# Editing a minibinder against enamine/imine deaminase

The target is enamine/imine deaminase: MSDIQRHHTNARMSRVVVHNGTVYIGGQTADDRNQDITGQTQQVLAKIDGYLKDAGIDKSRLLSAQVWLKDIESDFAGMNAVWDAWTSPGNTPTRATVESRLAAPDLLVEIAVIAAAK

The starting minibinder has 92 residues: DPGLMEHKVRVLQAAAGDLSAAEAVIEVILAQNPDVDPEIRRALEDLLAAVRRLKAERGGSKATPADRAEILRRIERVEEANQRWLRRNGLQ

Co-folded model of the target and the binder:
Amino acid sequence: MSDIQRHHTNARMSRVVVHNGTVYIGGQTADDRNQDITGQTQQVLAKIDGYLKDAGIDKSRLLSAQVWLKDIESDFAGMNAVWDAWTSPGNTPTRATVESRLAAPDLLVEIAVIAAAK
Amino acid sequence: DPGLMEHKVRVLQAAAGDLSAAEAVIEVILAQNPDVDPEIRRALEDLLAAVRRLKAERGGSKATPADRAEILRRIERVEEANQRWLRRNGLQ
């Protein structure tokens, strides 16, 4: 019988779910939205690092990432500069990057990831 | 990991024409490597200060060709510090 472990849970969602050897981290957005794409991406990736650590792993165990950008034409390069500096060489996940309206107009980026548990 | 900083150097080189990206990349490297060798850290901090100064002078993210050349010279100093660290630790 597989357990479902949930972390950082409120009535609306869990930020981290662990099931059957897989870690799911919900979409993360920046807390300080007055920053440009590079600053917002830094905040998002720092949050993802924290949630990976809470699950007992790090970004070397990433399997998949979904990136949403408010304005892909303007912001793809700046997001990638930060992303490329952040990733674990040789351990990059699959990734899709698409344009989408986000939950608030000052959000520039949102990232959700899936990783392998220990 | 001896290859980790070499990868970071290549990412910095690719970002050298975009002052906001260069700034963010350096900040990520410093945050991810709190225990990095003091010489490498100092070179990264000097580079960050230079990038921040250039960004303030330009009022935006676009580096001039001269700015890019200066950033690349300072990235060479990071690379040299890393090579000295690798030699001292028998990793080269």
């Amino acid at each position: 019988m597989s357990d479902i472990q949930r972390h950082h849970t409120n009535a609306r969602m869990s930020r981290v779910v662990v099931h059957n050897g897989t870690v799911y981290i919900g979409g993360q957005t920046a807390d300080d939205r007055n920053q440009d794409i590079t600053g917002q991406t830094q905040q998002v990736l720092a949050k993802i690092d924290g949630y990976l650590k809470d699950a007992g792993i790090d970004k070397s165990r990433l399997l998949s990432a979904q990136v949403w950008l408010k304005d892909i034409e303007s912001d793809f390069a700046g997001m990638n500069a930060v992303w490329d500096a952040w990733t674990s060489p040789g351990n990059t996940p699959t990734r899709a990057t698409v344009e989408s309206r986000l939950a608030a107009p000052d959000l520039l980026v949102e990232i959700a990831v899936i990783a392998a548990a220990k | 990991d001896p290859g980790l900083m070499e990868h970071k150097v290549r990412v910095l080189q690719a970002a050298a024409g975009d002052l906001s990206a260069a700034e963010a990349v350096i900040e990520v490297i410093l945050a991810q490597n709190p225990d990095v060798d003091p010489e490498i850290r100092r070179a990264l901090e000097d580079l960050l200060a230079a990038v921040r100064r250039l960004k303030a002078e330009r009022g935006g993210s676009k580096a001039t060709p001269a700015d890019r050349a200066e950033i690349l010279r300072r990235i060479e100093r990071v690379e040299e510090a890393n090579q000295r660290w690798l030699r001292r630790n028998g990793l080269q």

All structures and binding effects described here are computed predictions, and none has been measured.

## Trial 1: L19F + R77A

Binder L19, in helix 2, becomes aromatic, and R77, in helix 4, loses its charge. Neither has a steady contact with the target.

The modelled interaction gets weaker, so the starting design remains the incumbent, the best design so far and the basis of the next trial. The variant has no reliable placement on the target, and the contacts do not explain why.

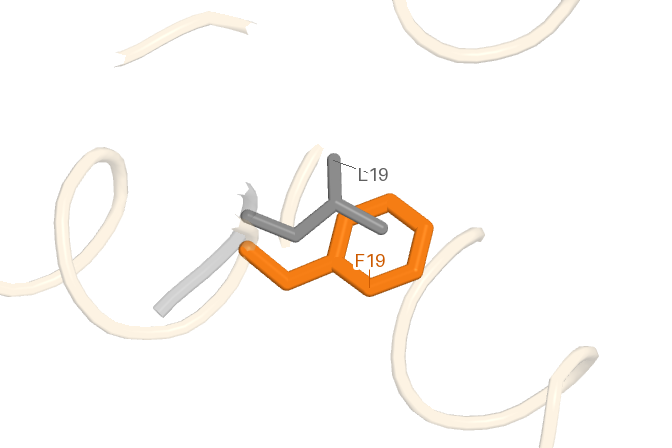
Binder edit L19F has its old side chain in gray and its new one in orange, with no target residue (blue in other close-ups) near enough to draw. Only one of the repeated predictions is pictured each time, with dashes for its possible hydrogen bonds; a bond that most other predictions lack is treated as absent in the text.

## Trial 2: A21T + E27Y

Both edits lie in binder helix 2, where A21 grazes target T38 and A81, and E27 hydrogen-bonds to target Q42.

The pair weakens the modelled interaction and leaves the binder's position uncertain. Tyrosine may be a poor substitute for a carboxylate that accepts a hydrogen bond from glutamine, though the branched threonine could also contribute.

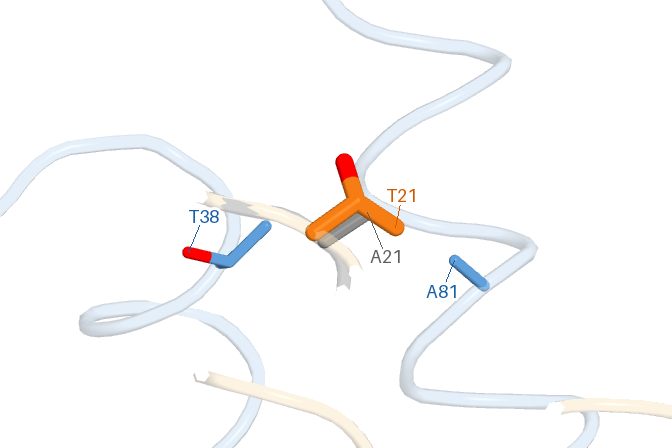
Binder edit A21T is shown with target T38 and A81.

## Trial 3: H7Y + V11S

In binder helix 1, H7 hydrogen-bonds to the backbone of target D84 and rests against target P89. Binder V11 lies against target D84 and A85.

The modelled interaction becomes much weaker, and no dependable arrangement emerges. Serine offers less nonpolar surface than valine, and tyrosine cannot put a polar atom where histidine does. Either could be responsible.

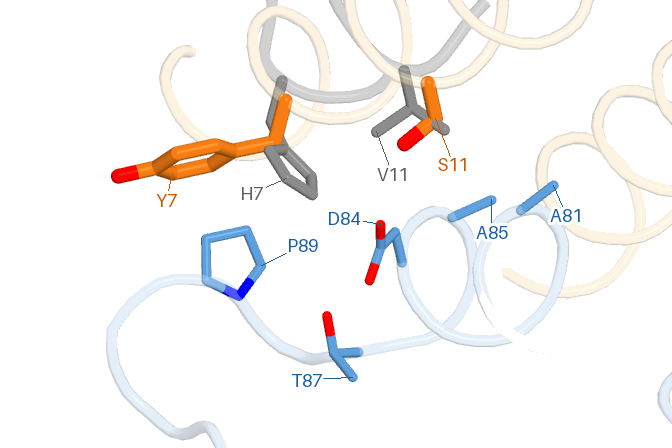
Binder edits H7Y + V11S are shown with target A81, D84, A85, T87 and P89.

## Trial 4: A24S + Q32R

Binder A24, in helix 2, sits against target T38 and Q42. Two turns along, binder Q32 hydrogen-bonds to target D49 and K59 and touches target W86.

The result is a much weaker modelled interaction, with no trustworthy geometry. Arginine might pair with target D49, but it would also bring bulk and positive charge near target K59. Serine, meanwhile, adds a hydroxyl that may lack a partner.

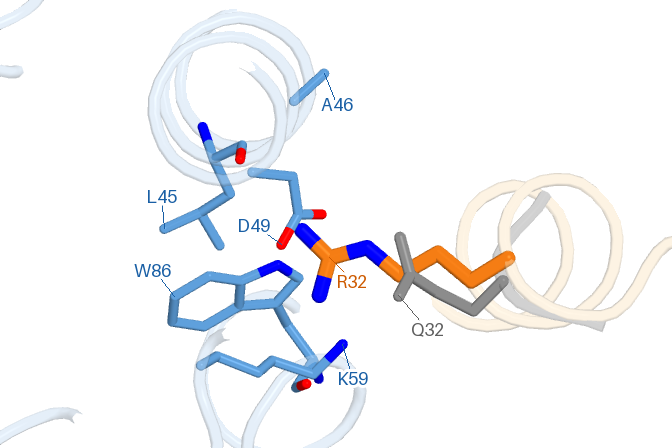
Binder edit Q32R is overlaid on the incumbent's pose beside target L45, A46, D49, K59 and W86.

## Trial 5: G17P + I26P

Proline replaces binder G17, in a loop, and I26, in helix 2. Neither original residue touches the target consistently.

The modelled interaction gets much stronger, and both edits pass into the new incumbent. Neither proline makes a steady target contact, and binder H7 no longer rests on target P89, so these contacts do not explain the gain. Proline restricts the backbone and often bends helices, so one or both edits may alter how the binder presents its surface.

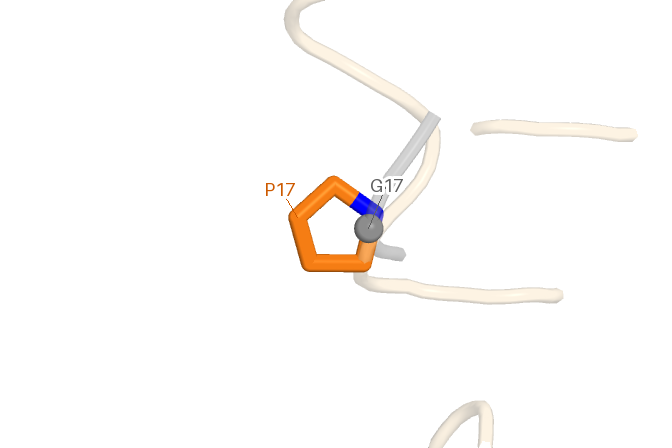
Binder edit G17P is shown with no target residue close enough to draw.

## Trial 6: V11K + A21N

Binder V11 covers target D84 and A85, while binder A21 brushes target T38 and A81. Both become larger and more polar.

With these edits the modelled interaction is much weaker, and the binder cannot be placed with confidence. Lysine beside an aspartate looks attractive, but a flexible, charged chain may not replace valine's compact packing. The asparagine's share is unknown.

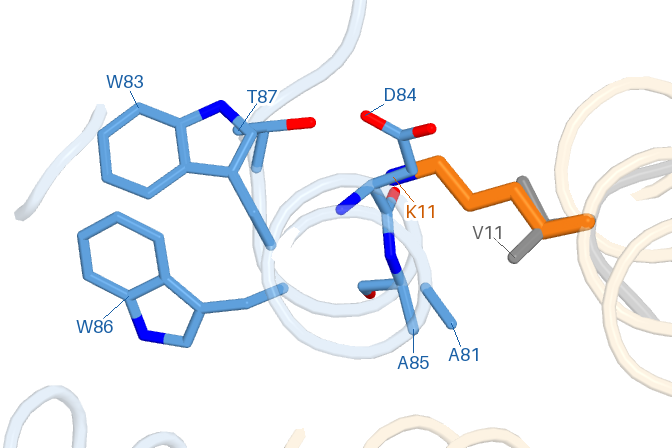
Binder edit V11K is overlaid on the incumbent's pose near target residues including D84 and A85.

## Trial 7: H7W + A21Q

In the incumbent, binder H7 hydrogen-bonds to the backbone of target D84, and binder A21 only just reaches target T38 and A81.

The modelled interaction weakens sharply. Binder W7 lies against target D84 without the hydrogen bond, and binder Q21 meets target G78 and A81. The new packing may fail to repay the lost bond, or position 21 may suit a small residue.

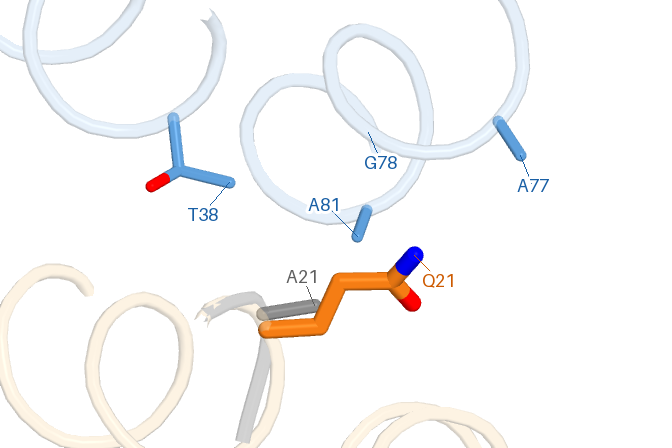
Binder edit A21Q is shown with target T38, A77, G78 and A81.

## Trial 8: K8R + S20D

Binder K8, in helix 1, hydrogen-bonds to the backbone of target A85 and T87. Binder S20, in helix 2, hydrogen-bonds to D36 in a target loop.

A much weaker modelled interaction follows, with no reliable structure to inspect. Repulsion between the new aspartate and target D36 is a plausible cause, although arginine may also fit poorly.

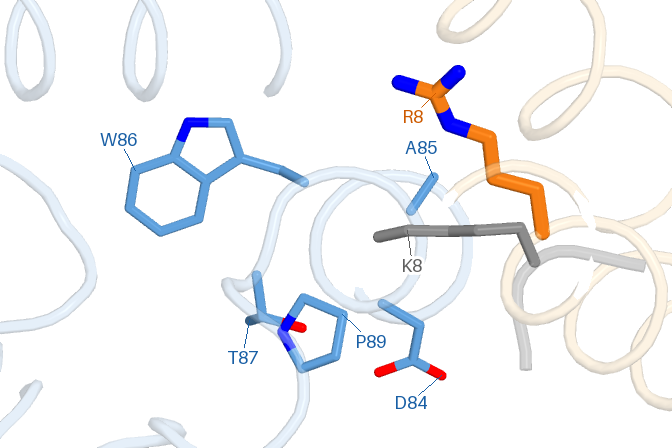
Binder edit K8R is shown with target D84, A85, W86, T87 and P89.

## Trial 9: K8R + A24Q

Arginine again replaces binder K8, the partner of the target backbone at A85 and T87. Glutamine replaces binder A24, which touches target T38.

The modelled interaction is again much weaker, and the placement is uncertain. Glutamine may crowd a site that suits alanine. K8R has now appeared in two weakened variants, but never alone, so its own effect is unresolved.

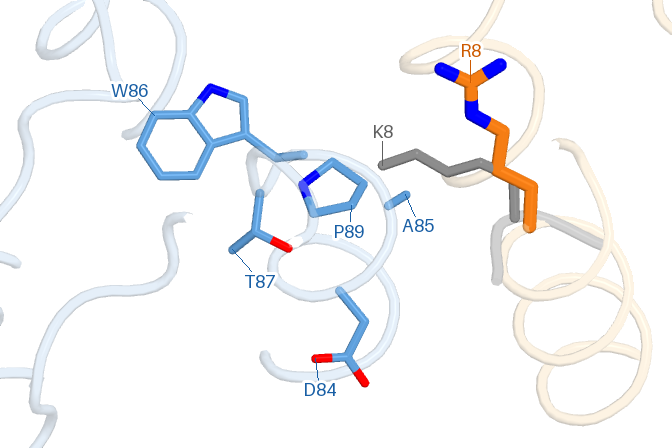
Binder edit K8R is overlaid on the incumbent's pose beside target D84, A85, W86, T87 and P89.

## Trial 10: V11N + V28Y

Two binder valines change: V11, against target D84 and A85, and V28 in helix 2, nestled among target Q42, A85 and W86.

These edits greatly weaken the modelled interaction, and no convincing complex is predicted. Asparagine's amide is costly to bury, while tyrosine may be too large for the space valine fills.

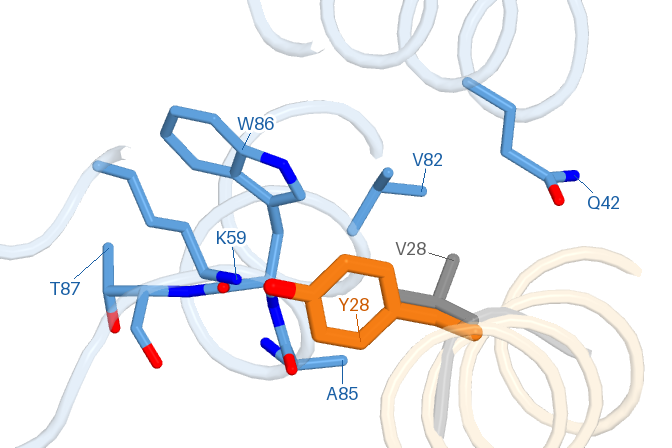
Binder edit V28Y is overlaid on the incumbent's pose among target residues including Q42, A85 and W86.

## Trial 11: V28I + Q32N

Binder V28, touching target Q42, A85 and W86, gains one carbon. Binder Q32, hydrogen-bonded to target D49 and K59, loses one.

The modelled interaction gets much weaker. Binder I28 trades target Q42 for V82, and binder N32 bonds to target K59 and the W86 backbone but misses D49. Elsewhere, binder K8 switches from the backbone of target A85 to that of D84, binder S20 replaces A24 against target T38, and binder D18 approaches the like-charged target D36. Even conservative edits can apparently shift the wider interface.

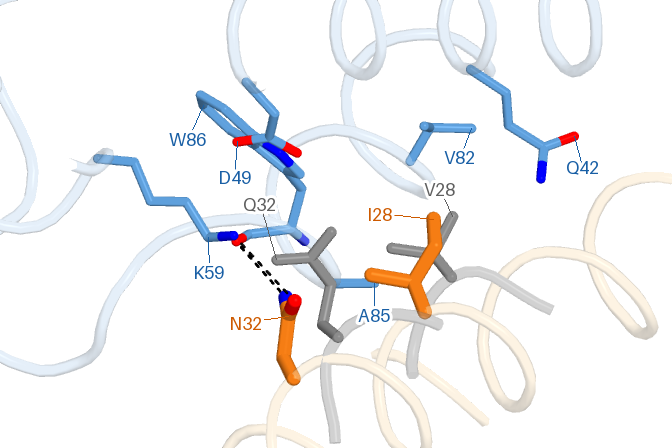
Binder edits V28I + Q32N are shown with target Q42, D49, K59, V82, A85 and W86.

## Trial 12: S20T + Q32I

Branched side chains replace binder S20, which hydrogen-bonds to target D36, and binder Q32, which hydrogen-bonds to target D49 and K59.

The variant has a much weaker modelled interaction and no well-defined position. Isoleucine cannot make glutamine's side-chain hydrogen bonds, a likely cost. Threonine keeps a hydroxyl, but its extra methyl may interfere.

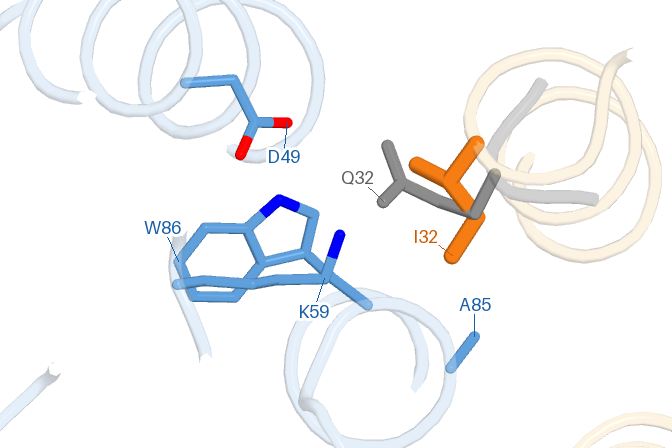
Binder edit Q32I is shown with target D49, K59, A85 and W86.

## Trial 13: K8M + A24H

Binder K8 gives up the amine that bonds to the backbone of target A85 and T87. Binder A24, against target T38, gains a ring.

The modelled interaction weakens greatly, leaving the new contacts uncertain. Lost hydrogen bonds may matter, but serine, glutamine and histidine at binder position 24 have all accompanied large losses, suggesting limited room there.

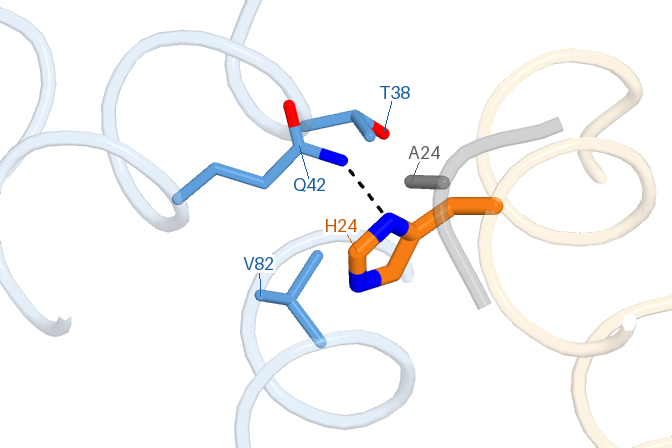
Binder edit A24H is shown with target T38, Q42 and V82.

## Trial 14: K8Y + E79R

Tyrosine replaces binder K8, which bonds to the backbone of target A85 and T87. Binder E79, in helix 4 and without steady target contact, reverses its charge.

The modelled interaction gets stronger, and this variant becomes the incumbent. Binder Y8 lies against target A85, while R79 makes no steady contact. Binder A24 now touches target Q42 and binder Q32 bonds to the target A85 backbone, although binder V25 leaves A85. Aromatic packing and these adjustments may outweigh lysine's lost bonds, but an indirect effect of E79R cannot be excluded.

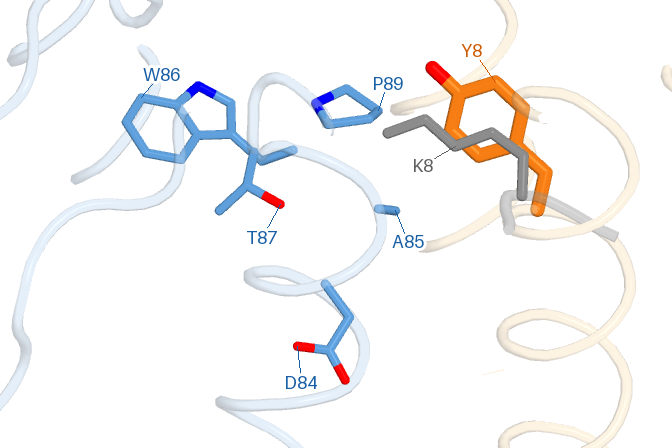
Binder edit K8Y is shown with target D84, A85, W86, T87 and P89.

## Trial 15: Y8M + Q32A

Binder Y8 rests on target A85. Binder Q32 now hydrogen-bonds to target K59 and the A85 backbone, and leans against target W86.

Replacing both makes the modelled interaction much weaker. Binder M8 has no lasting contact, and A32 scarcely reaches target K59. Binder H7 and V25 regain target P89 and A85, respectively, but this seems too little to compensate.

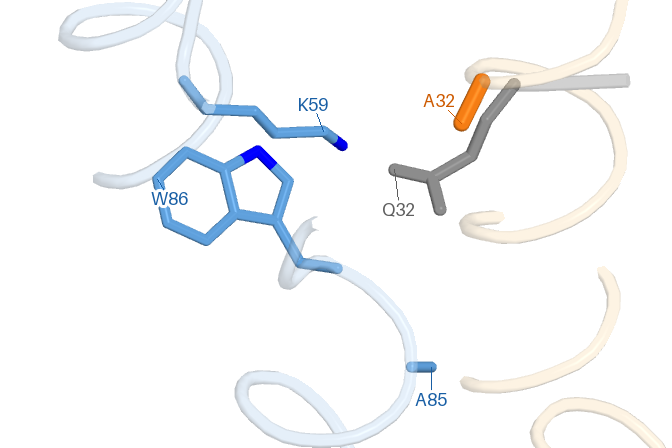
Binder edit Q32A is shown with target K59, A85 and W86.

## Trial 16: V11L + Q32V

Binder V11, against target D84 and A85, grows larger. Binder Q32, contacting target K59, A85 and W86, becomes nonpolar.

The modelled interaction is weaker. Both new residues preserve the packing, but V32 makes no hydrogen bonds to the target. Binder H7, Y8 and A24 also lose their respective interactions with target D84, A85 and Q42. The missing amide probably matters, and leucine may displace its neighbours.

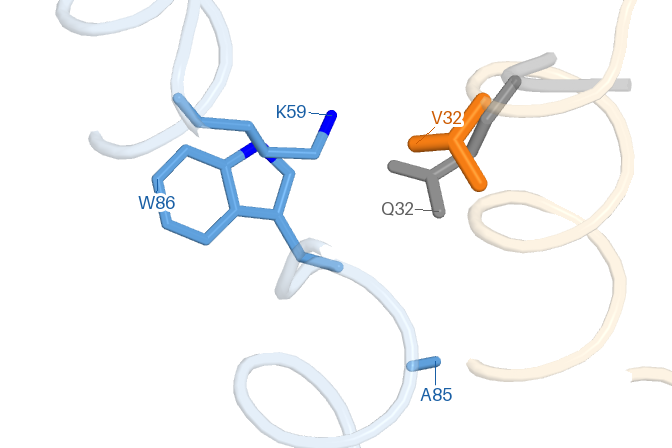
Binder edit Q32V is shown with target K59, A85 and W86.

## Trial 17: D1L + S20N

D1, at the binder's amino terminus, skims target P89, and binder S20 hydrogen-bonds to target D36.

Here the modelled interaction becomes much weaker. Binder L1 has no steady contact, whereas N20 keeps the hydrogen bond and adds packing against target D36. Binder V28 loses target Q42, hinting that the larger residue nudges helix 2, though the contacts hardly explain so large a loss.

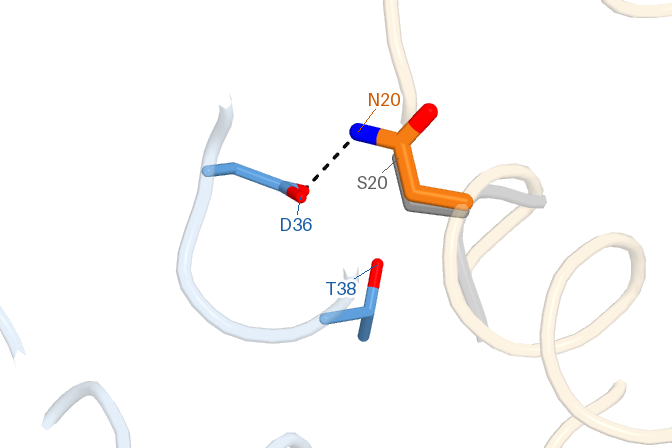
Binder edit S20N is shown with target D36 and T38.

## Trial 18: L4W + S20H

Rings replace binder L4, which sits in helix 1 against target P89, and binder S20, the hydrogen-bond partner of target D36.

The modelled interaction gets much weaker. Both contacts survive, and H20 also presses against target D36. However, binder A24 loses target Q42, and binder Q32 loses the target A85 backbone and W86. Added bulk at the edges may loosen contacts elsewhere.

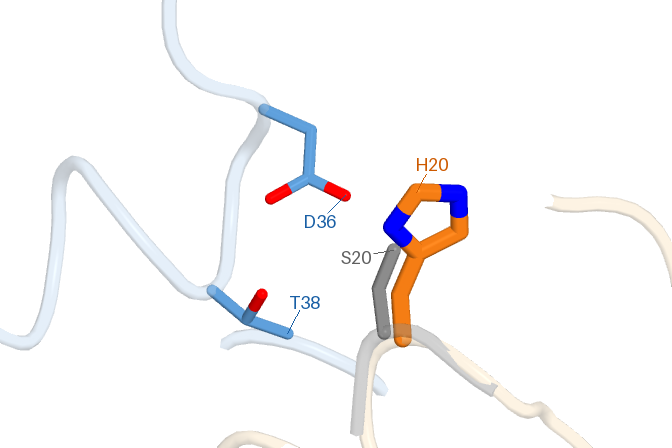
Binder edit S20H is shown with target D36 and T38.

## The final design: G17P + I26P + K8Y + E79R

The best design is the incumbent from trial 14, whose modelled interaction is much stronger than the starting design's and whose interface is predicted with confidence.

Its sequence is: DPGLMEHYVRVLQAAAPDLSAAEAVPEVILAQNPDVDPEIRRALEDLLAAVRRLKAERGGSKATPADRAEILRRIERVREANQRWLRRNGLQ

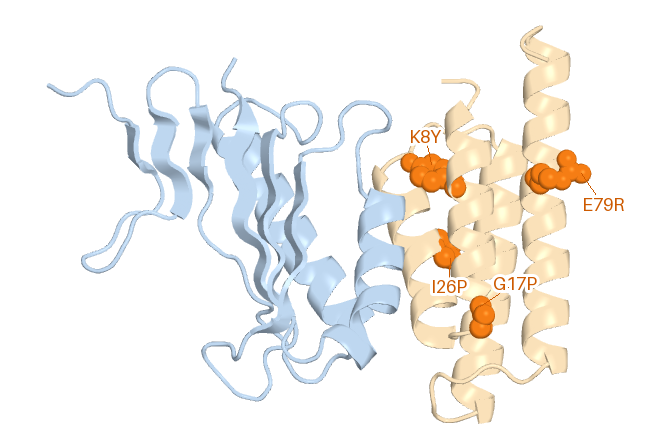
The final complex shows the target in pale blue and the binder in pale orange, with side chains that differ from the start as orange spheres.

## What this target wants from a binder

The predictions favor two binder helices laid across the target surface around Q42, A85 and W86. Because every edit came in a pair, preferences at single positions remain inferences.

For packing, they favor compact nonpolar binder residues: V11 on target D84 and A85, A24 on target Q42, V25 on target A81, and V28 among target Q42, A85 and W86. Binder L4 covers target P89, and binder position 8 accommodates tyrosine against target A85.

For hydrogen bonding, they favor polar side chains of matching reach: binder H7 to the target D84 backbone, S20 to target D36, and E27 to target Q42. Binder Q32 does both jobs, bonding to target K59 and the A85 backbone while resting on W86. Outside the contact surface, the predictions favor keeping binder P17 and P26 together.

They disfavor enlarging binder positions 20, 21, 24 and 28, making position 11 polar, putting larger aromatics at position 7, replacing Q32, and bringing negative charge near target D36. An added local contact often accompanies weaker predicted binding when established contacts are lost elsewhere.